Mutations in a nanobody against the activator of middle period transcription

This site asks a binder to handle two kinds of chemistry at once: a largely nonpolar helical surface, flanked by charged residues, and a neighbouring loop with acidic side chains and polar backbone groups. Covering the first displaces water favorably, whereas covering the second costs hydrogen bonds that need replacing. The target is the activator of middle period transcription, or a portion of it, and the binder is a 121-residue nanobody (VHH). All structures and changes in binding described here are computed, and none is measured.

Target sequence: MSKITYIIKASEDALNEKTASILVHIIKHNFITSGEVREALSEQFSAAVVNSNIGVLIKKGFIENLVTD

Starting nanobody: QVQLQESGGGLVQPGGSLRLSCAASGRISSNGVLSWFRQAPGKEREFVAVAYWGSGSTFYADSVQGRFTVSRDDAKNTVYLQMNSLKPEDTAVYYCAILNSIGGGLFALYWGQGTQVTVSS

Here is the predicted structure of the unmutated complex.
Amino acid sequence: MSKITYIIKASEDALNEKTASILVHIIKHNFITSGEVREALSEQFSAAVVNSNIGVLIKKGFIENLVTD
Amino acid sequence: QVQLQESGGGLVQPGGSLRLSCAASGRISSNGVLSWFRQAPGKEREFVAVAYWGSGSTFYADSVQGRFTVSRDDAKNTVYLQMNSLKPEDTAVYYCAILNSIGGGLFALYWGQGTQVTVSS
């Protein structure tokens, strides 16, 4: 079963406060999965908000998927 | 915009200590977040430590907890990483990065160039 985690990449794009806070959580937790991010932030953000902001972070080049077996 | 310059890297024996500096040129916002990362040859960049500029709160990767300490000198606009009880596994290029407010409710992430730390007998 493939496992998808995130690695931090350099980007010069800009982020709003919500997206920036989600990035900080990913920064602090080496190789965290999307499920772990949703669970950890469930009191602050809905799963849909977390998923959408992870998508923004990928699109803007701040994180990339790392697929491991 | 913020420019970051790391310094203080070098060669040190296992069990030794080293202090890294991250000097910022530009404003660090009160809600800014400064992080230390490291990257060993052939590996992905990994988190080491974070310091929240406003509150002064810190958080460390498990692999360095109890051995590394972040501090800062506000007058010099500089953050330090004190590294004690160094191990060969700590060998890497160390980077500082800051997630800083740029106005309009927006944030940007700035990276330093890195400083080499080598722990070897």

Residues are numbered sequentially along each chain, without an antibody numbering scheme. Every mutation is in the binder, and each mutant is made from and compared with the running best.

Mutant 1. L109M changes a CDR3 leucine that rests against target F62. The mutation is predicted to be beneficial, and the mutant becomes the running best. M109 lies against target I27 instead, while binder L106 loses its contact with target A14. The unbranched, flexible methionine probably reaches the nonpolar helix surface more easily than leucine does.

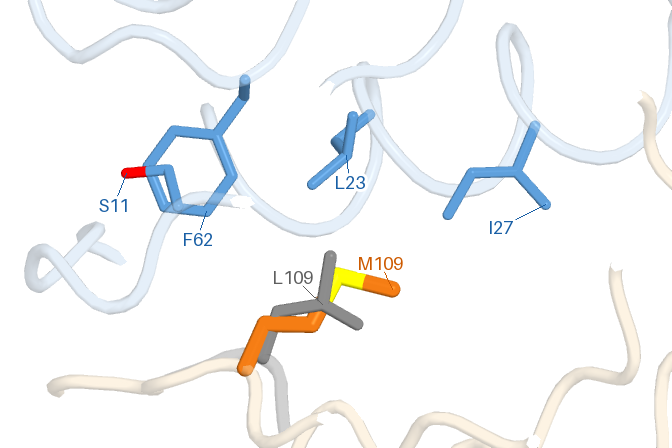
L109M near target S11, L23, I27 and F62, with the old side chain gray, the new one orange and target residues blue. Each close-up shows one of several predicted models, with close polar atoms joined by dashes; the discussion ignores those that don't recur across predictions.

Mutant 2. V33L lengthens a CDR1 side chain that contacts target V24. This is predicted to be deleterious and is not kept. L33 still meets V24, but binder V50, Y52 and L99 lose their packing against target K28, V24 and A20, respectively. Leucine's branched end may fit awkwardly against the helix.

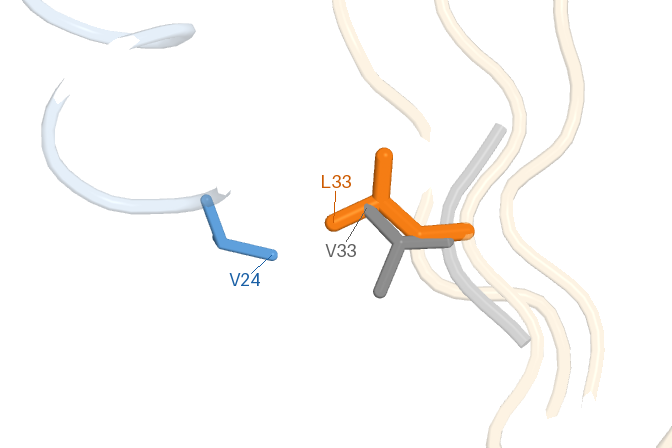
V33L beside target V24.

Mutant 3. V33M/F59W/L106W/A108R alters all three CDRs. Beforehand, V33 contacts target V24, F59 lies against K28, L106 meets N16, and A108 only grazes E12 and D13. The combination is predicted to be beneficial, and all four mutations are carried forward. M33 and W59 keep the existing partners, W106 covers target A14, L15 and N16, and R108 hydrogen-bonds to the backbone of target E12. Binder G105 and W111 gain hydrogen bonds to the backbone of target E17 and S11. A better-anchored loop, with arginine near its acidic residues, is a plausible cause, although no single mutation can be credited. The three packing contacts lost in mutant 2 disappear here too, so their loss alone does not explain that result.

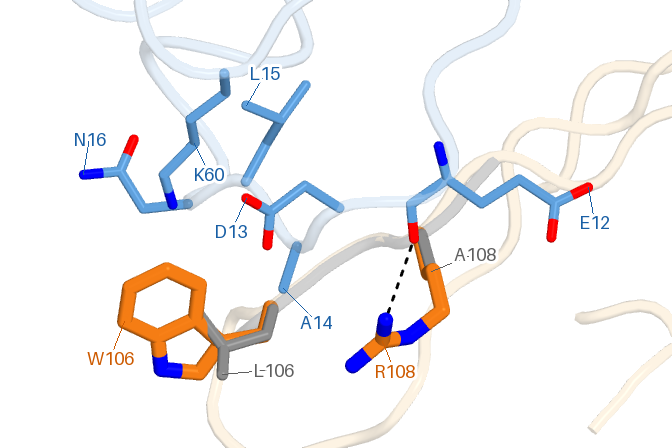
L106W and A108R with target E12, D13, A14, L15, N16 and K60.

Mutant 4. M109P replaces the CDR3 methionine that contacts target I27. The change is predicted to be strongly deleterious, and M109 stays. P109 meets target E12 and F62 but no longer I27. Hydrogen bonds from binder Y52 to target K28 and from binder W111 to target E12 are also lost. Proline is short and restricts the backbone, so it probably both gives up the helix contact and distorts the base of CDR3.

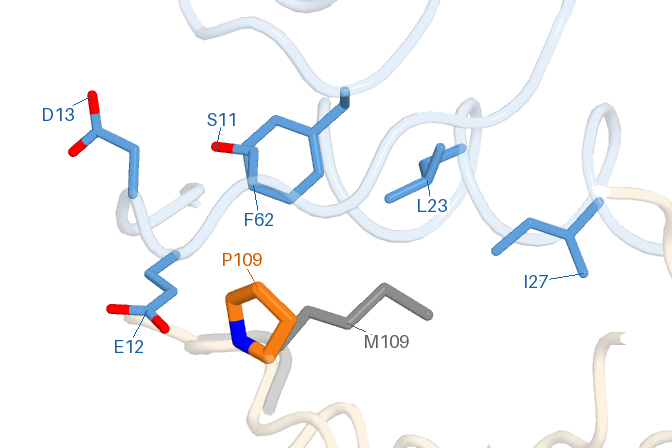
M109P among target S11, E12, D13, L23, I27 and F62.

Mutant 5. S35P changes a serine at the end of CDR1 that has no consistent target contact. It is predicted to be beneficial and joins the running best. P35 only brushes target I27, while binder M109 gains a contact with target F62. Removing a hydroxyl beside a nonpolar surface may help, as may a subtle shift in neighbouring side chains, but the small direct contact explains little.

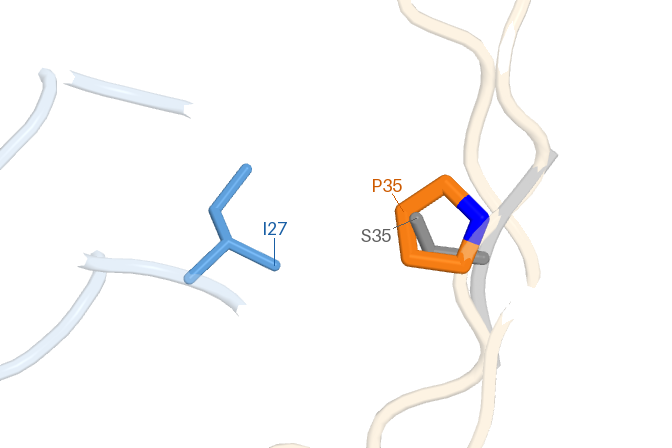
S35P beside target I27.

Mutant 6. T58P affects a CDR2 threonine with no lasting hold on the target. The effect is predicted to be neutral, so T58 is retained. P58 likewise stays clear of the target, and a new contact between binder M33 and target K28 brings no evident gain. The position probably tolerates proline because it lies outside the contact surface.

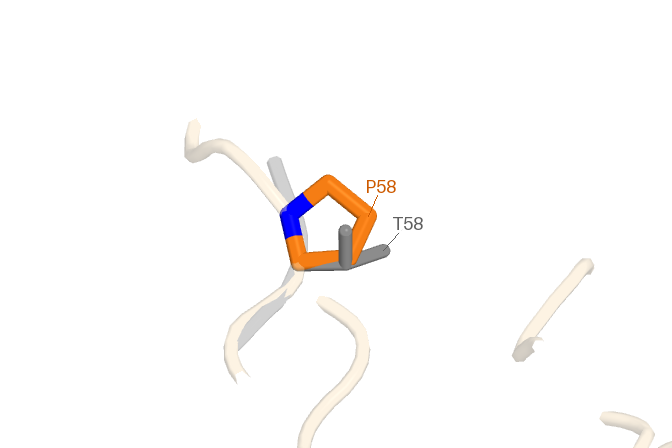
T58P, with no target residue close enough to be drawn.

Mutant 7. W59F restores the original CDR2 residue, removing a tryptophan that lies against target K28 and H29 and hydrogen-bonds to the K28 backbone. The reversion is predicted to be neutral, and W59 remains. F59 keeps only the packing against K28. An aromatic ring along the lysine's hydrocarbon chain appears sufficient, suggesting that tryptophan here contributes little to the gain in mutant 3.

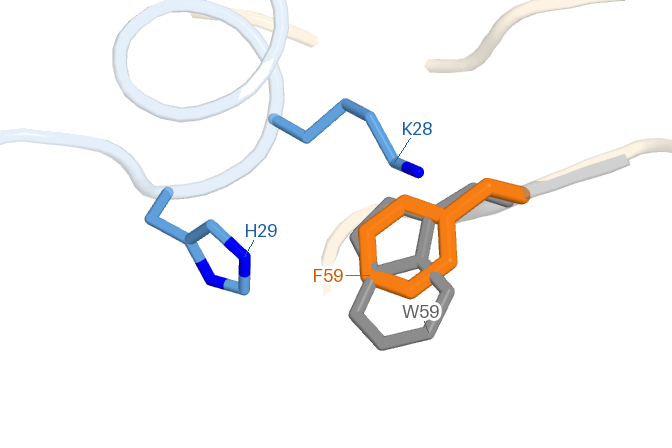
W59F with target K28 and H29.

Mutant 8. G32A adds a methyl group to a CDR1 glycine that makes no persistent target contact. This mutation is predicted to be neutral and is not adopted. A32 finds no partner either, so the methyl group presumably neither adds buried surface nor obstructs the fit.

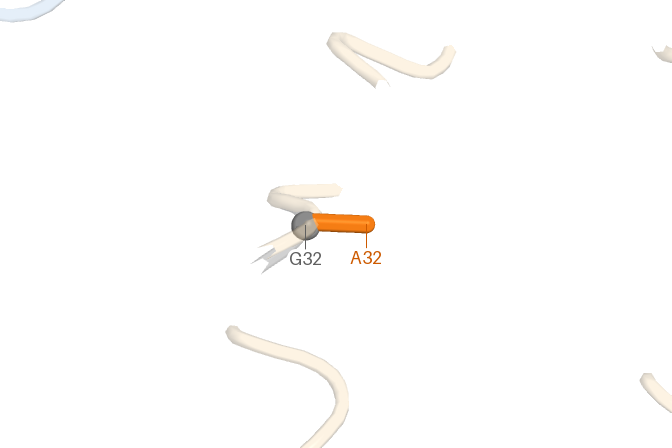
G32A, with no target residue near enough to show.

Mutant 9. Y110S removes a CDR3 aromatic ring that only skims target E12. The outcome is predicted to be neutral, leaving the running best unchanged. S110 is just as marginal a contact, and binder Q1 gains a hydrogen bond to target E12. The ring seems to matter little, although the new bond could mask a small loss.

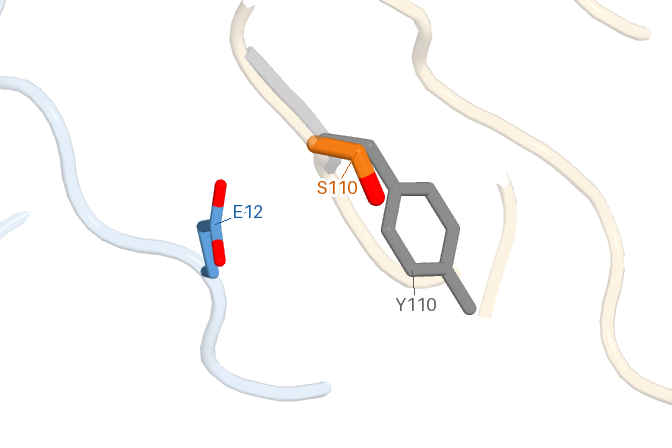
Y110S beside target E12.

Mutant 10. V50I/Y52R/F107Y/R108S alters CDR2 and CDR3. V50 grazes target K28, and Y52 hydrogen-bonds to it. F107 pairs its backbone with that of target L15 and rests on E17 and A20, while R108 bonds to the E12 backbone. The set is predicted to be strongly deleterious and is discarded. I50 packs against K28 and Y107 preserves the phenylalanine's contacts, but R52 has no stable partner and S108 only brushes E12 and D13. Binder W111 also loses its hold on target E12. Likely causes, not separable here, are weaker anchoring of the acidic loop and a positive charge placed near target K28.

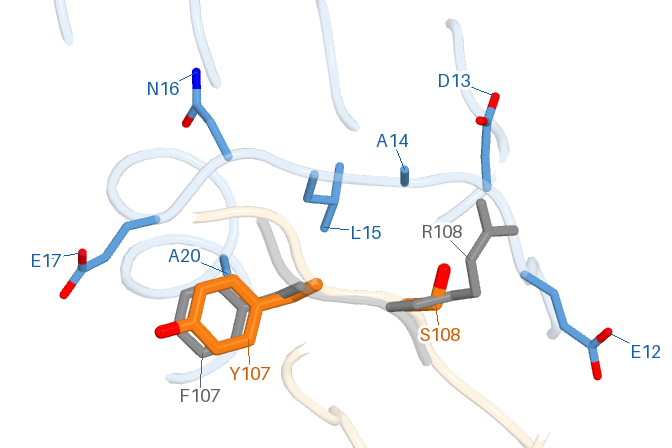
F107Y and R108S along target E12 to E17 and A20.

Mutant 11. F107L replaces the CDR3 ring that rests on target E17 and A20, at the residue whose backbone bonds to target L15. The substitution is predicted to be neutral, and F107 is kept. L107 maintains all three interactions. The backbone bond and a nonpolar side chain therefore seem to matter more than aromaticity.

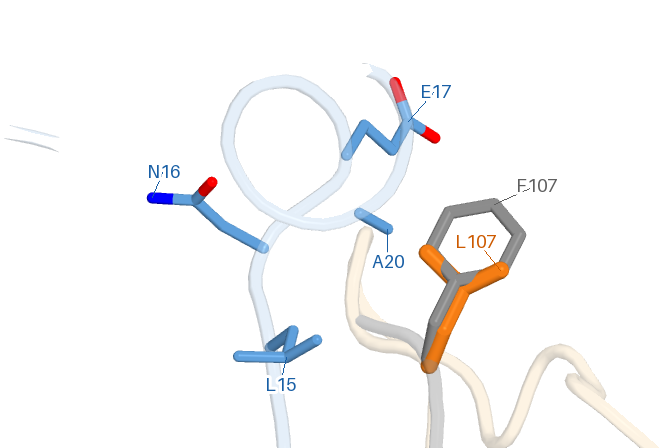
F107L with target L15, N16, E17 and A20.

Mutant 12. P35F/L99F/G105L/F107L changes one CDR1 and three CDR3 residues. P35 lightly touches target I27, and L99 lightly touches A20 and V24. G105 and F107 make backbone hydrogen bonds to target E17 and L15, with F107 also contacting E17 and A20. Together the mutations are predicted to be strongly deleterious, and none is kept. F35 now meets target V24 and I27, F99 meets L15 and L23, and L105 meets E17, while L107 retains only its backbone bond. Elsewhere, binder R45 and V50 gain contacts, but E44 leaves target I7, and F47 and W59 lose hydrogen bonds to target N30 and K28. The added bulk may wedge the two surfaces out of alignment.

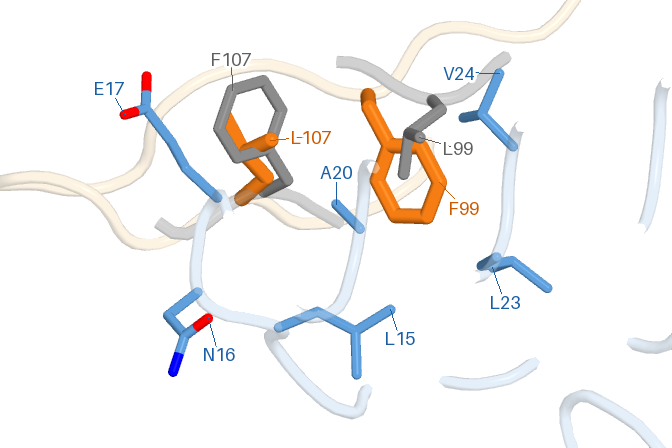
L99F and F107L with target L15, N16, E17, A20, L23 and V24.

Mutant 13. V50R/F107V/R108W/Y110W replaces the light contacts of V50 and Y110 with target K28 and E12. It also changes F107, which engages target L15, E17 and A20, and R108, which bonds to the E12 backbone. This mutant is predicted to be strongly deleterious and is set aside. The model cannot place it reliably on the target, so no new contacts can be assigned. Introducing arginine near target K28 while removing it from the acidic loop could be unfavorable at both sites.

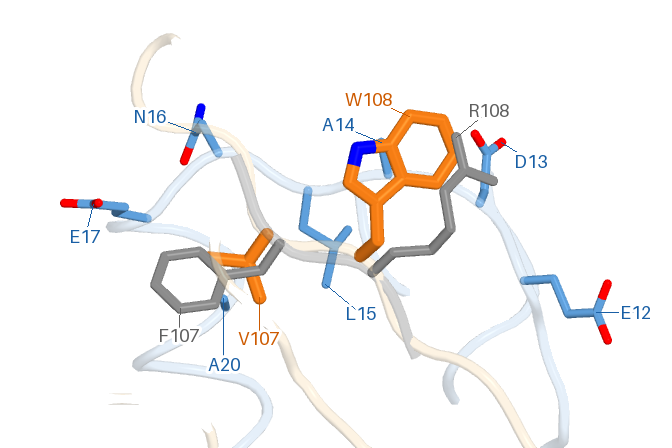
F107V and R108W with target E12 to E17 and A20.

Mutant 14. M109L returns to leucine the CDR3 position that now spans target I27 and F62. The reversion is predicted to be deleterious, so methionine is retained. L109 reaches only F62, and binder W111 stops packing against target E12. This mirrors mutant 1 and supports the inference that reaching I27 is methionine's advantage.

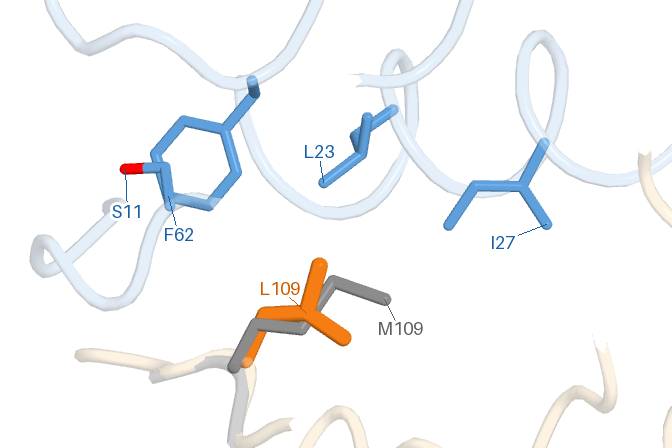
M109L near target S11, L23, I27 and F62.

Mutant 15. G105I/R108S/M109I/Y110W is confined to CDR3. G105 and R108 hydrogen-bond to the backbone of target E17 and E12, M109 contacts I27 and F62, and Y110 skims E12. The combined change is predicted to be strongly deleterious and is not carried forward. No dependable binding arrangement emerges, leaving the cause uncertain. Losing both arginine and methionine, while replacing a flexible glycine with a branched residue, may prevent CDR3 from fitting the target.

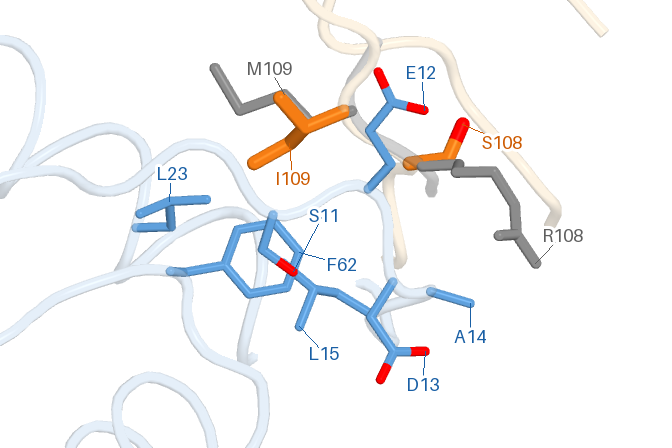
R108S and M109I, superimposed on the pose of the running best, with target S11 to L15, L23 and F62.

Mutant 16. W106T shrinks the CDR3 side chain that covers target A14, L15 and N16. The exchange is predicted to be neutral, and W106 stays. T106 makes only glancing contact with A14 and L15, so the large ring appears dispensable. Taken with mutant 7, this points to V33M or A108R as the likelier source of the gain in mutant 3, though neither is tested alone.

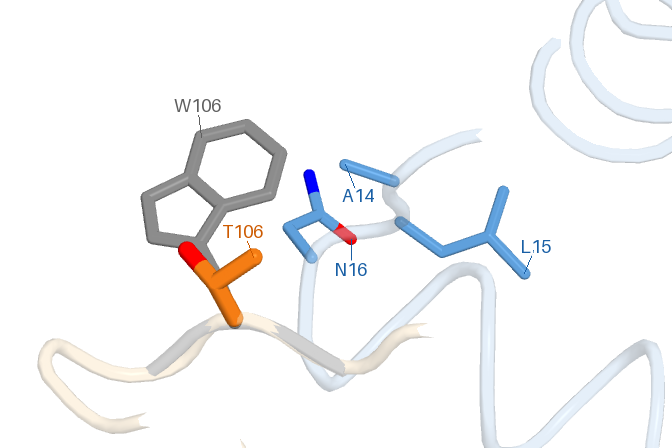
W106T beside target A14, L15 and N16.

Mutant 17. P35Q/V50D/Y52N/F107L involves all three CDRs. P35 and V50 brush target I27 and K28, Y52 hydrogen-bonds to K28, and F107 engages L15, E17 and A20. The set is predicted to be deleterious and is not adopted. Q35 packs against I27, but D50 only grazes K28 despite its opposite charge, and N52 has no consistent contact. L107 loses target A20, and binder M33 loses target V24. Because F107L alone is predicted to be neutral, the polar substitutions are the likelier cause, perhaps by weakening coverage of the helix.

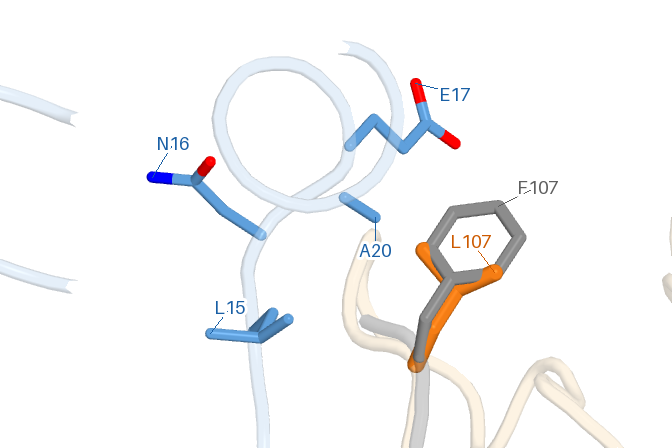
F107L with target L15, N16, E17 and A20.

The best design overall is mutant 5, which carries V33M/S35P/F59W/L106W/A108R/L109M. It is predicted to bind far better than the starting nanobody, and its interface is modelled with confidence.

Final nanobody: QVQLQESGGGLVQPGGSLRLSCAASGRISSNGMLPWFRQAPGKEREFVAVAYWGSGSTWYADSVQGRFTVSRDDAKNTVYLQMNSLKPEDTAVYYCAILNSIGGGWFRMYWGQGTQVTVSS

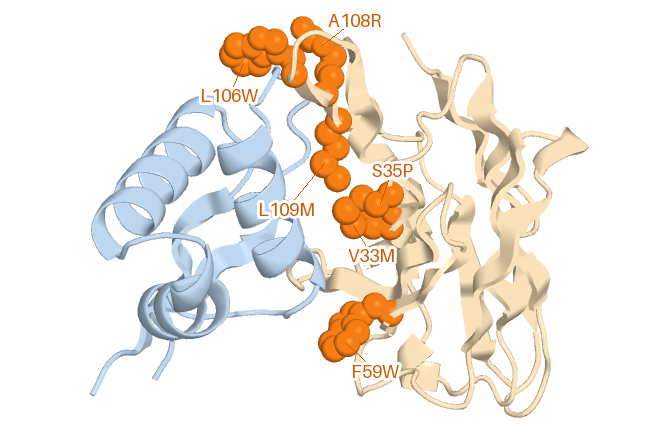
The final complex, with the target pale blue, the binder pale orange and side chains that differ from the start shown as orange spheres.

The predictions favor nonpolar coverage of the target helix without excess bulk. The clearest preference is at binder position 109, where methionine spans target I27 and F62 and outperforms leucine and proline. Proline is favored over serine at 35, and M33 covers target V24, where leucine does worse than valine. Binder framework residues F37 and F47 also cover target I27, while W111 lies across target I8, A10 and E12. Around target K28, the favored arrangement is a hydrogen bond from binder Y52 and an aromatic ring at 59.

Along the target's acidic loop and the start of the adjoining helix, the predictions favor hydrogen bonds to the backbone, supplied by binder G105, F107, R108 and W111. Position 107 accepts phenylalanine or leucine, and positions 32, 58, 106 and 110 tolerate the single substitutions tried. The predictions disfavor proline at 109 and, on evidence from combined mutations only, loss of R108 or Y52, arginine near target K28, and bulky residues at 35, 99 and 105.